# Fitting a nanobody to the surface of LolA

The nanobody covers a stretch of strands and loops on the bacterial cell envelope biogenesis protein LolA, where acidic side chains lie beside exposed hydrophobic ones.

Target sequence: MKHLYILLLSFSLSFASFDKIDSFDASFTQSVTDDKGKTLTYKGHISASKPQNALWSYKEPIQKDVFINSHQVIIVEPEIEQVIIRSIGSSLDFFNMIKNAKEIKKGTYEANFENKIFTITTSEEIIESISYIDEFENRVKIVFESQVQNKDINQEIFIPKYPLDFDIIRD

Starting nanobody: QVQLQESGGGLVQAGGSLRLSCAASGSIYSVYAMTWYRQAPGKQREWVATMKRNGKIKYASSVEGRFTLSRDNAKNTVYLQMNSLKPEDTAVYYCNLREGYRGYWGQGTQVTVSS

Predicted structure:
């Protein structure tokens, strides 16, 4: 009798592929297309580590580091000597976005987060792209390359460091 | 929303001068940083110079001493005076304004420096 009920629990072993990602490390290319069809491309690197840390490090054309944790977003832009600190009422955590995504067709997921709809594409078990419409109605697409999941990440990288003479803007 | 229009580009001989303008559709009083970027053919857009709201100015080492930023708040306009131009300065020049985490880009103005 117990063995028959064990067969009914076999569906509990179907893996939503994102539940097993505890860290995420990749290069990215971000395309931002405005309403006139003009596209600007940014390049950088993302590191993310549970429980709720992410660093989006932009290299080209604008150098900036976007630090995200469960309480705030910190944006450091050295070229303009500016730091923006935003308290957030809800997490902009990479892991919350991928945890809540629902498959809408094979290899394509949709998530609703802070009134934005995110489309996530995958191949096998890697995340290929994330796309959405930003608050300025630009079409944003982020394509990941050289992705490594679940490697140990030095937690010190998530601590913002910047010169004391930068302008600090609290939002 | 703020719209930006660059102007003042053109063709100039090496050693010459141009003045670029970036006109904003609204007040620039609250802008934290006013920045020029440039993009040469086949290259990524690169930082040229920034003016902060407090008047502090920074230049890329490749243009320092030759380029000068200024602004006119009454006209909502930022200027880039470019002197002693070199063929290496040939690029599309883009104005960028920062209002907090928001950035506004213009459409660009072409600068061509012939030898």
């Amino acid at each position: 009798m117990k063995h028959l009920y064990i067969l009914l629990l076999s569906f509990s072993l179907s893996f939503a592929s994102f539940d097993k990602i505890d860290s995420f490390d990749a290069s990215f290319t971000q395309s931002v297309t405005d309403d006139k069809g003009k596209t600007l491309t940014y390049k950088g690197h993302i590191s993310a580590s549970k429980p709720q840390n992410a660093l989006w490090s932009y290299k080209e054309p604008i150098q900036k580091d976007v630090f995200i944790n469960s309480h705030q977003v910190i944006i450091v832009e050295p070229e303009i000597e500016q730091v923006i600190i935003r308290s957030i009422g809800s997490s902009l955590d990479f892991f919350n976005m991928i945890k809540n995504a629902k498959e809408i067709k094979k290899g394509t997921y949709e998530a609703n987060f802070e009134n934005k709809i995110f489309t996530i594409t995958t191949s096998e078990e890697i995340i290929e792209s994330i796309s959405y419409i930003d608050e300025f109605e630009n079409r944003v697409k982020i394509v990941f390359e050289s992705q490594v999941q679940n490697k140990d990440i030095n937690q010190e990288i998530f601590i913002p460091k910047y010169p004391l003479d930068f302008d600090i803007i609290r939002d | 929303q703020v719209q930006l229009q660059e102007s003042g580009g053109g063709l100039v001989q090496a050693g010459g001068s141009l003045r670029l303008s970036c006109a904003a559709s609204g007040s620039i009083y609250s802008v934290y940083a006013m920045t020029w970027y440039r993009q040469a053919p086949g290259k990524q857009r690169e930082w040229v110079a920034t003016m902060k709201r407090n008047g502090k100015i920074k230049y890329a080492s490749s243009v320092e001493g030759r380029f000068t930023l200024s602004r006119d708040n009454a006209k909502n306009t930022v200027y880039l005076q470019m002197n002693s131009l070199k063929p290496e300065d040939t690029a599309v020049y883009y104005c960028n304004l920062r209002e907090g985490y928001r950035g506004y880009w213009g459409q660009g103005t072409q600068v061509t420096v012939s030898s």

Numbering is sequential along each chain, not by an antibody scheme. All mutations are in the binder, whose variable loops are CDR1, CDR2 and CDR3. The structures and effects described here come from a structural model and, though plausible, remain untested predictions.

## 1. Lys52Tyr, Arg98Tyr and Gly100Glu

What happens when Lys52Tyr in CDR2 joins Arg98Tyr and Gly100Glu in CDR3?

Result: Predicted binding is far weaker. Binder Lys52 and Arg98 originally form salt bridges with target Glu81 and Glu77, whereas the variant cannot be placed reliably. Removing positive charges and adding a negative one probably suits this acidic patch poorly.

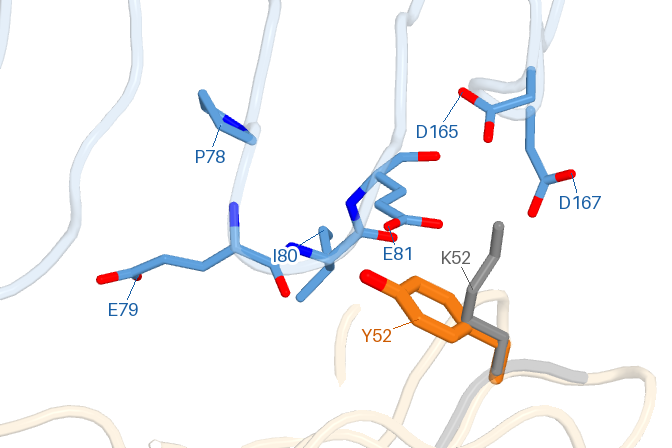
Lys52Tyr is overlaid on the earlier pose near target Glu81 and Asp167, with the old side chain gray, the new one orange and target residues blue. These views use one predicted model apiece and draw its polar contacts as dashes; the text follows the consensus of the predictions, so the two can differ.

## 2. Lys52Arg and Arg102Val

How do Lys52Arg, which keeps a charge, and Arg102Val, which removes one from CDR3, fare together?

Result: The pair is predicted to be tolerated, with no gain, and is not kept. Binder Arg52 preserves the salt bridge to target Glu81 and reaches Asp167 and the Asp165 backbone. Val102 rests against target Phe136 as arginine did, suggesting that this contact needs no charge.

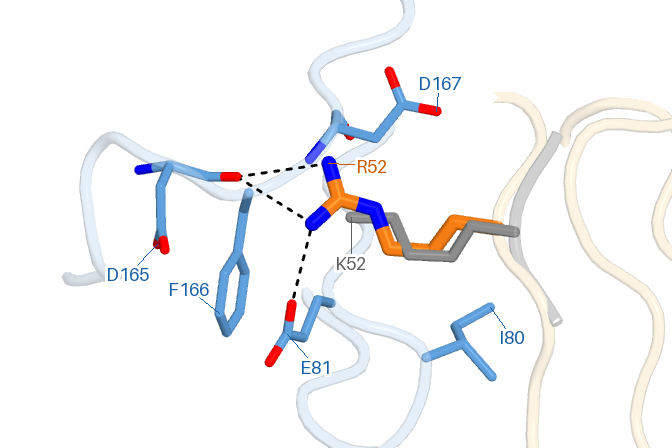
Lys52Arg is shown with target Glu81, Asp165 and Asp167.

## 3. Arg98Lys and Tyr101Phe

Do the conservative CDR3 mutations Arg98Lys and Tyr101Phe matter?

Result: The variant scores about level with the start, which stays in place. Binder Lys98 still pairs with target Glu77. Lacking the hydroxyl, Phe101 gives up a hydrogen bond to target Glu135 but adds contact with Ile75 and Ile84, perhaps an even trade.

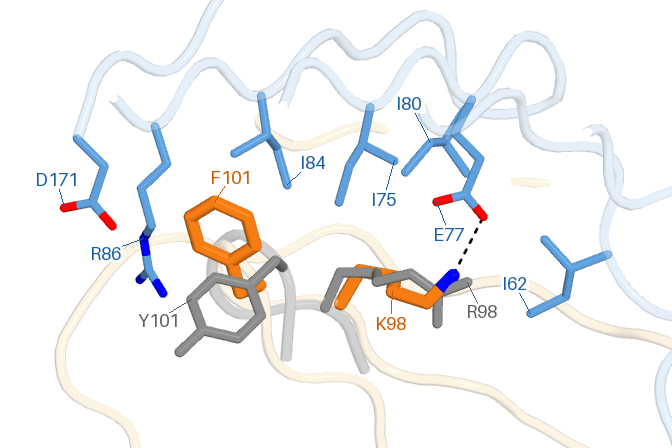
Tyr101Phe and Arg98Lys appear with target Ile75, Glu77 and Ile84.

## 4. Lys52Arg, Tyr101His and Arg102Ser

What if Lys52Arg comes with the smaller polar residues of Tyr101His and Arg102Ser?

Result: This step is predicted to weaken binding. Binder Arg52 now bonds to the target backbone instead of forming a salt bridge. His101 leaves target Arg86 and Glu135 for Lys64 and Leu92, while Ser102 loses target Phe136. Any of these changes could contribute.

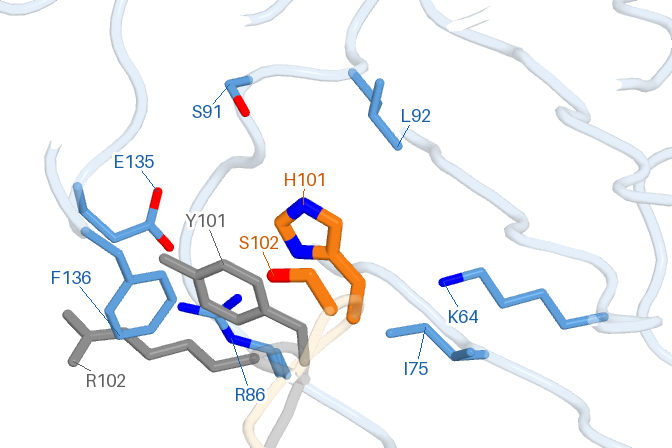
Tyr101His and Arg102Ser are shown near target Lys64, Leu92 and Phe136, with the old binder overlaid on the new pose.

## 5. Ala33Pro and Gly100Ala

What comes of restricting the backbone with Ala33Pro in CDR1 and Gly100Ala in CDR3?

Result: The design scores below the start. Both positions only graze the target before and after, but binder Tyr101 loses its hydrogen bond to target Glu135. Glycine's flexibility may help CDR3 settle.

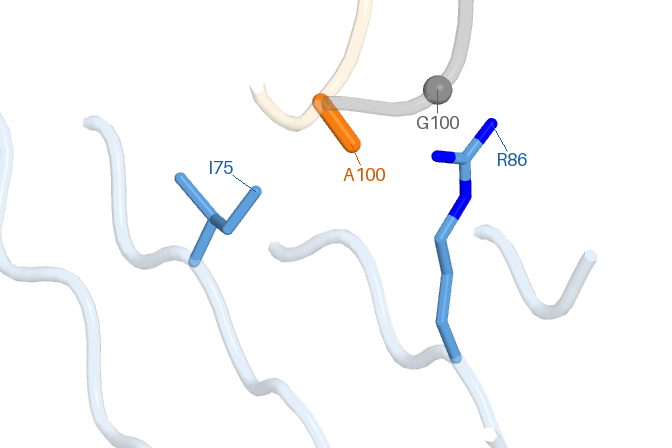
Gly100Ala appears beside target Ile75 and Arg86, with the old binder overlaid on the new pose.

## 6. Tyr32Glu and Arg102Lys

How does the interface respond to Tyr32Glu in CDR1 with Arg102Lys?

Result: The pair is predicted to be damaging. Binder Glu32 still meets target Ile169, probably a poor partner for a carboxylate, and Lys102 lets go of target Phe136. Binder Lys52 also trades its salt bridge for backbone hydrogen bonds.

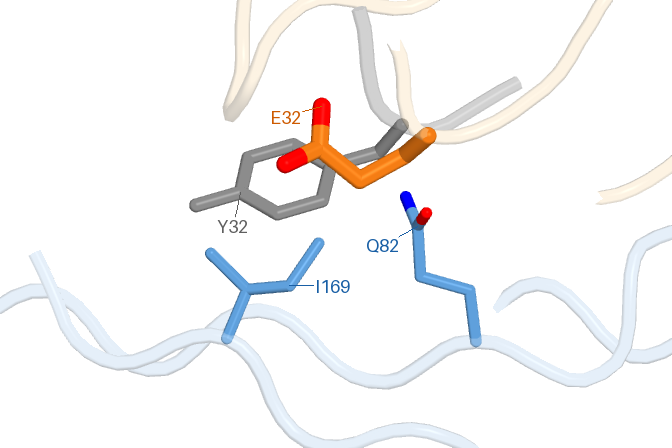
Tyr32Glu is drawn with target Gln82 and Ile169.

## 7. Gly100Thr and Tyr101Ser

What do two small hydroxyl side chains, from Gly100Thr and Tyr101Ser, do for CDR3?

Result: Predicted binding is weaker. Binder Thr100 picks up target Arg86, but Ser101 loses the tyrosine's contacts and merely brushes target Lys64. The binder's Lys52 salt bridge also goes. Serine may be too small to replace the ring.

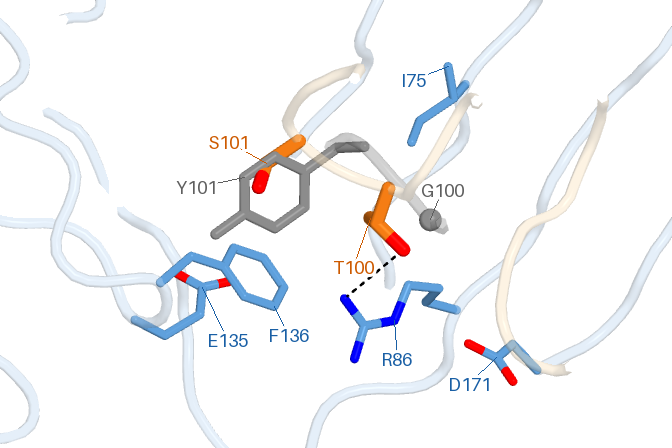
Tyr101Ser and Gly100Thr appear near target Arg86 and Glu135, with the old binder overlaid on the new pose.

## 8. Thr35Arg and Gly100Ser

What follows when Thr35Arg adds a positive charge to CDR1, alongside Gly100Ser?

Result: The variant scores far below the start. With no dependable pose, there are no new contacts to explain why. Binder Thr35 lightly touches target Ile80, so a long, charged replacement might crowd that hydrophobic spot.

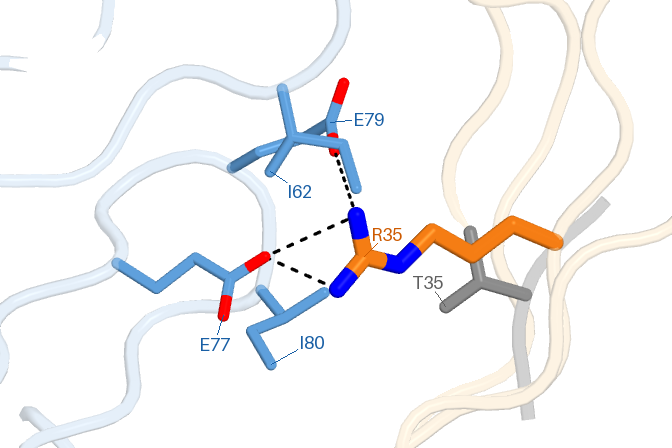
Thr35Arg is shown with target Ile62, Glu77, Glu79 and Ile80.

## 9. Lys58Asp and Gly100Thr

How does a CDR2 charge reversal, Lys58Asp, combine with Gly100Thr?

Result: This step is predicted to be very damaging. Binder Lys58 forms a salt bridge with target Glu81, whereas Asp58 makes no lasting contact, plausibly through repulsion. Thr100 only skims the target, the pose shifts, and binder Lys52 loses its salt bridge too.

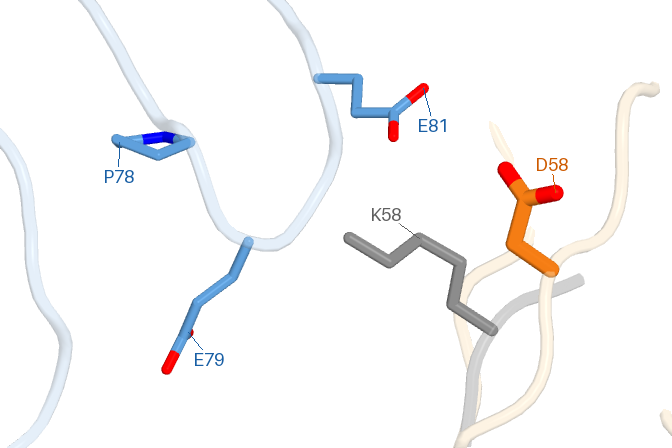
Lys58Asp is drawn beside target Pro78, Glu79 and Glu81.

## 10. Thr35Leu and Lys56Arg

What about Thr35Leu together with Lys56Arg in CDR2?

Result: The mutations are predicted to weaken binding. Binder Leu35 sits more fully against target Ile80, and Arg56 just reaches target Asp167. However, binder Arg98 loses its own contact with that isoleucine and Lys52 its salt bridge, which may outweigh the gains.

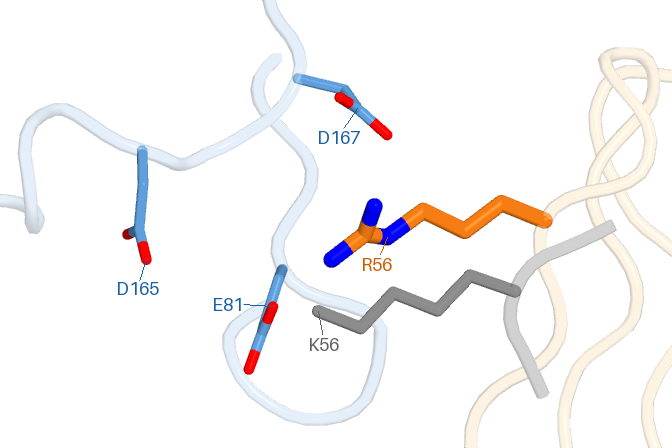
Lys56Arg appears with target Glu81, Asp165 and Asp167.

## 11. Lys58Ser, Tyr101Met and Arg102Asp

Where do Lys58Ser, Tyr101Met and Arg102Asp leave the design?

Result: It scores below the start, still the best design so far. Binder Met101 lies against target Ile75 and Arg86, but Ser58 forfeits the bridge to target Glu81, and Asp102 hardly meets target Phe136. The lost charge pair is one likely cost.

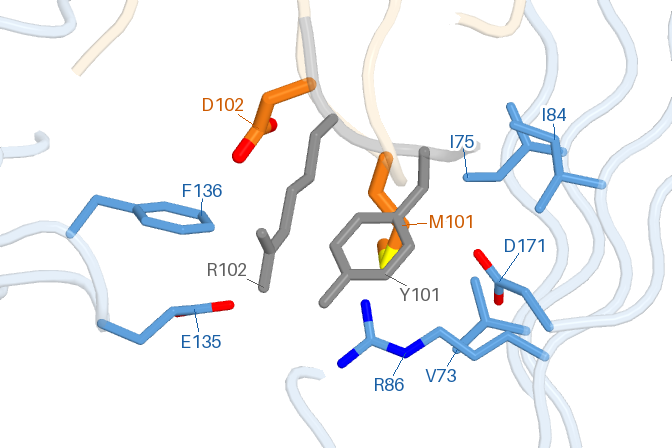
Tyr101Met and Arg102Asp are shown with target Ile75, Arg86 and Phe136.

## 12. Thr50Ser and Arg102Phe

What happens when Thr50Ser trims CDR2 and Arg102Phe adds a ring to CDR3?

Result: The pair is predicted to be advantageous and is carried forward. Binder Ser50 keeps contact with target Ile80. Phe102 leaves target Phe136 for Gln30, Val32, Tyr42 and Tyr58, and its backbone hydrogen-bonds to target Tyr42. This largely hydrophobic patch plausibly suits a ring, though neither mutation is tested alone.

Binder Tyr37 also gains a hydrogen bond to target Glu79. The improvement comes even though binder Lys52 loses its salt bridge and Tyr101 its original partners.

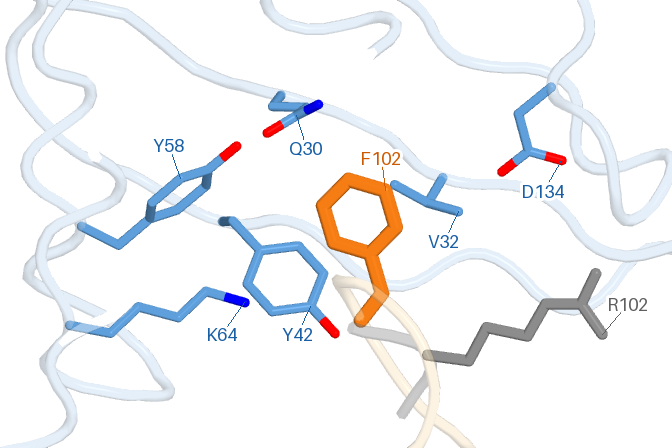
Arg102Phe appears among target Gln30, Val32, Tyr42 and Tyr58, with the old binder overlaid on the new pose.

## 13. Lys58Asn and Arg98Trp

How does this design take two neutral replacements, Lys58Asn and Arg98Trp?

Result: Predicted binding is weaker than for the best design so far. Binder Trp98 spreads over target Lys64, Ile75 and Ile84 and hydrogen-bonds to Glu77, while Asn58 retains only target Ile80. Both positions lose their salt bridges, and the broader contact apparently fails to compensate.

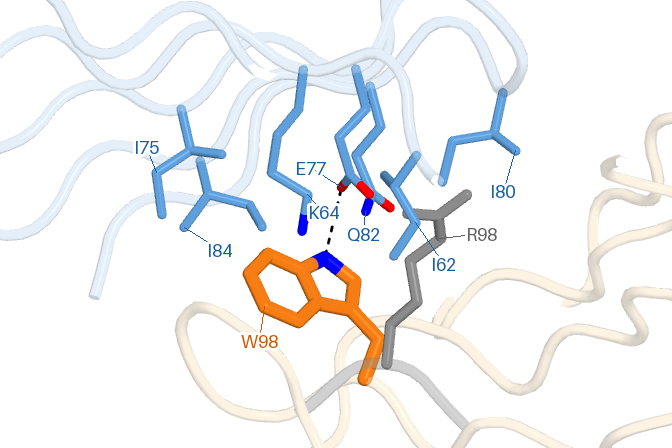
Arg98Trp is drawn with target Lys64, Ile75, Glu77 and Ile84.

## 14. Asn96Phe and Arg98Lys

What does Asn96Phe in CDR3 do in the company of Arg98Lys?

Result: The variant scores below the best design so far. Binder Phe96 presses on target Ile62, which Lys98 releases while still pairing with target Glu77. The pose moves, breaking the links from binder Tyr37 to target Glu79 and from binder Arg53 to target Asp171. Since Arg98Lys is tolerated in step 3, the added bulk is the likelier cause.

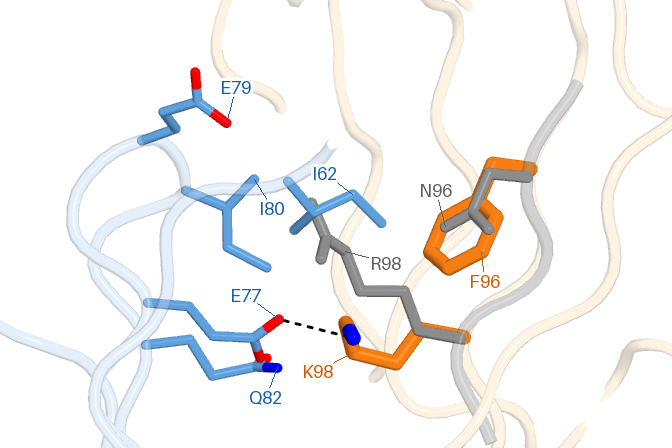
Arg98Lys and Asn96Phe appear with target Ile62, Glu77 and Glu79.

## 15. Ser50Val, Arg98Glu and Phe102Leu

What is the effect of combining Ser50Val, Arg98Glu and Phe102Leu?

Result: The trio is predicted to be damaging and is dropped. Binder Val50 stays on target Ile80. Glu98 pairs with target Lys64 but lies near Glu77, which probably repels it. Leu102 leaves the ring's patch for target Phe136.

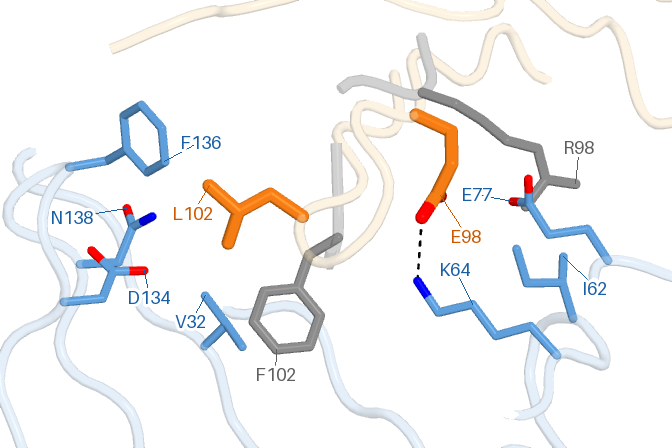
Phe102Leu and Arg98Glu are shown with target Lys64, Glu77 and Phe136.

## 16. Ala33Pro, Thr35Leu and Tyr101Phe

How do Ala33Pro, Thr35Leu and Tyr101Phe behave when brought together?

Result: They are predicted to strengthen binding and are kept. Binder Pro33 and Leu35 both settle against target Ile80, which their predecessors only brushed. Phe101 keeps a backbone hydrogen bond to target Lys64 and exchanges target Val73, Ile75 and Ser90 for Tyr58, Val66 and Leu92.

Closer hydrophobic fit may explain the gain, but no single mutation can be credited. Each appears earlier in a level or losing variant, so context seems to matter.

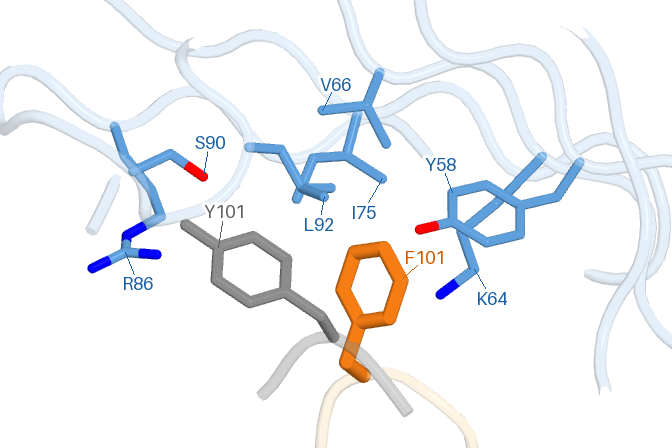
Tyr101Phe is drawn with target Tyr58, Lys64, Val66 and Leu92.

## What LolA wants from a binder

The best design overall comes from step 16. It carries Ala33Pro, Thr35Leu, Thr50Ser, Tyr101Phe and Arg102Phe, scores far above the start, and has a confidently predicted interface.

Final nanobody: QVQLQESGGGLVQAGGSLRLSCAASGSIYSVYPMLWYRQAPGKQREWVASMKRNGKIKYASSVEGRFTLSRDNAKNTVYLQMNSLKPEDTAVYYCNLREGFFGYWGQGTQVTVSS

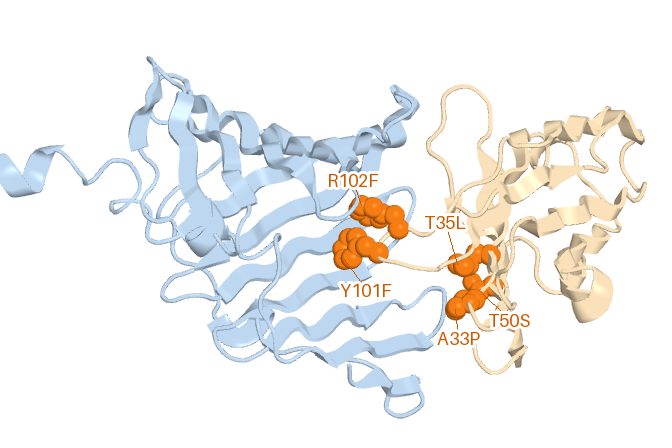
The final complex shows the target in pale blue, the binder in pale orange and the side chains changed from the start as orange spheres.

The predictions favor positive side chains facing the target's acidic stretch: binder Arg98 against target Glu77 and Glu79, and binder Lys58 and Lys52 against target Glu81, although the Lys52 bridge appears less essential. Around target Ile80 they favor nonpolar residues at binder positions 33 and 35, with serine at 50 bonding to the nearby backbone.

In CDR3 they favor phenylalanines at 101 and 102, covering the target strands around Val32, Tyr42, Tyr58 and Val66. Framework residues Tyr37, Trp47 and Trp105, never varied here, add contacts around target Ile62 and Glu79.

The predictions disfavor designs with neutral or acidic residues at binder positions 58 or 98, arginine at 35, bulk at 96, small polar residues at 101 or 102, or a replacement for Gly100. These changes always come with other mutations, so each warning is an inference.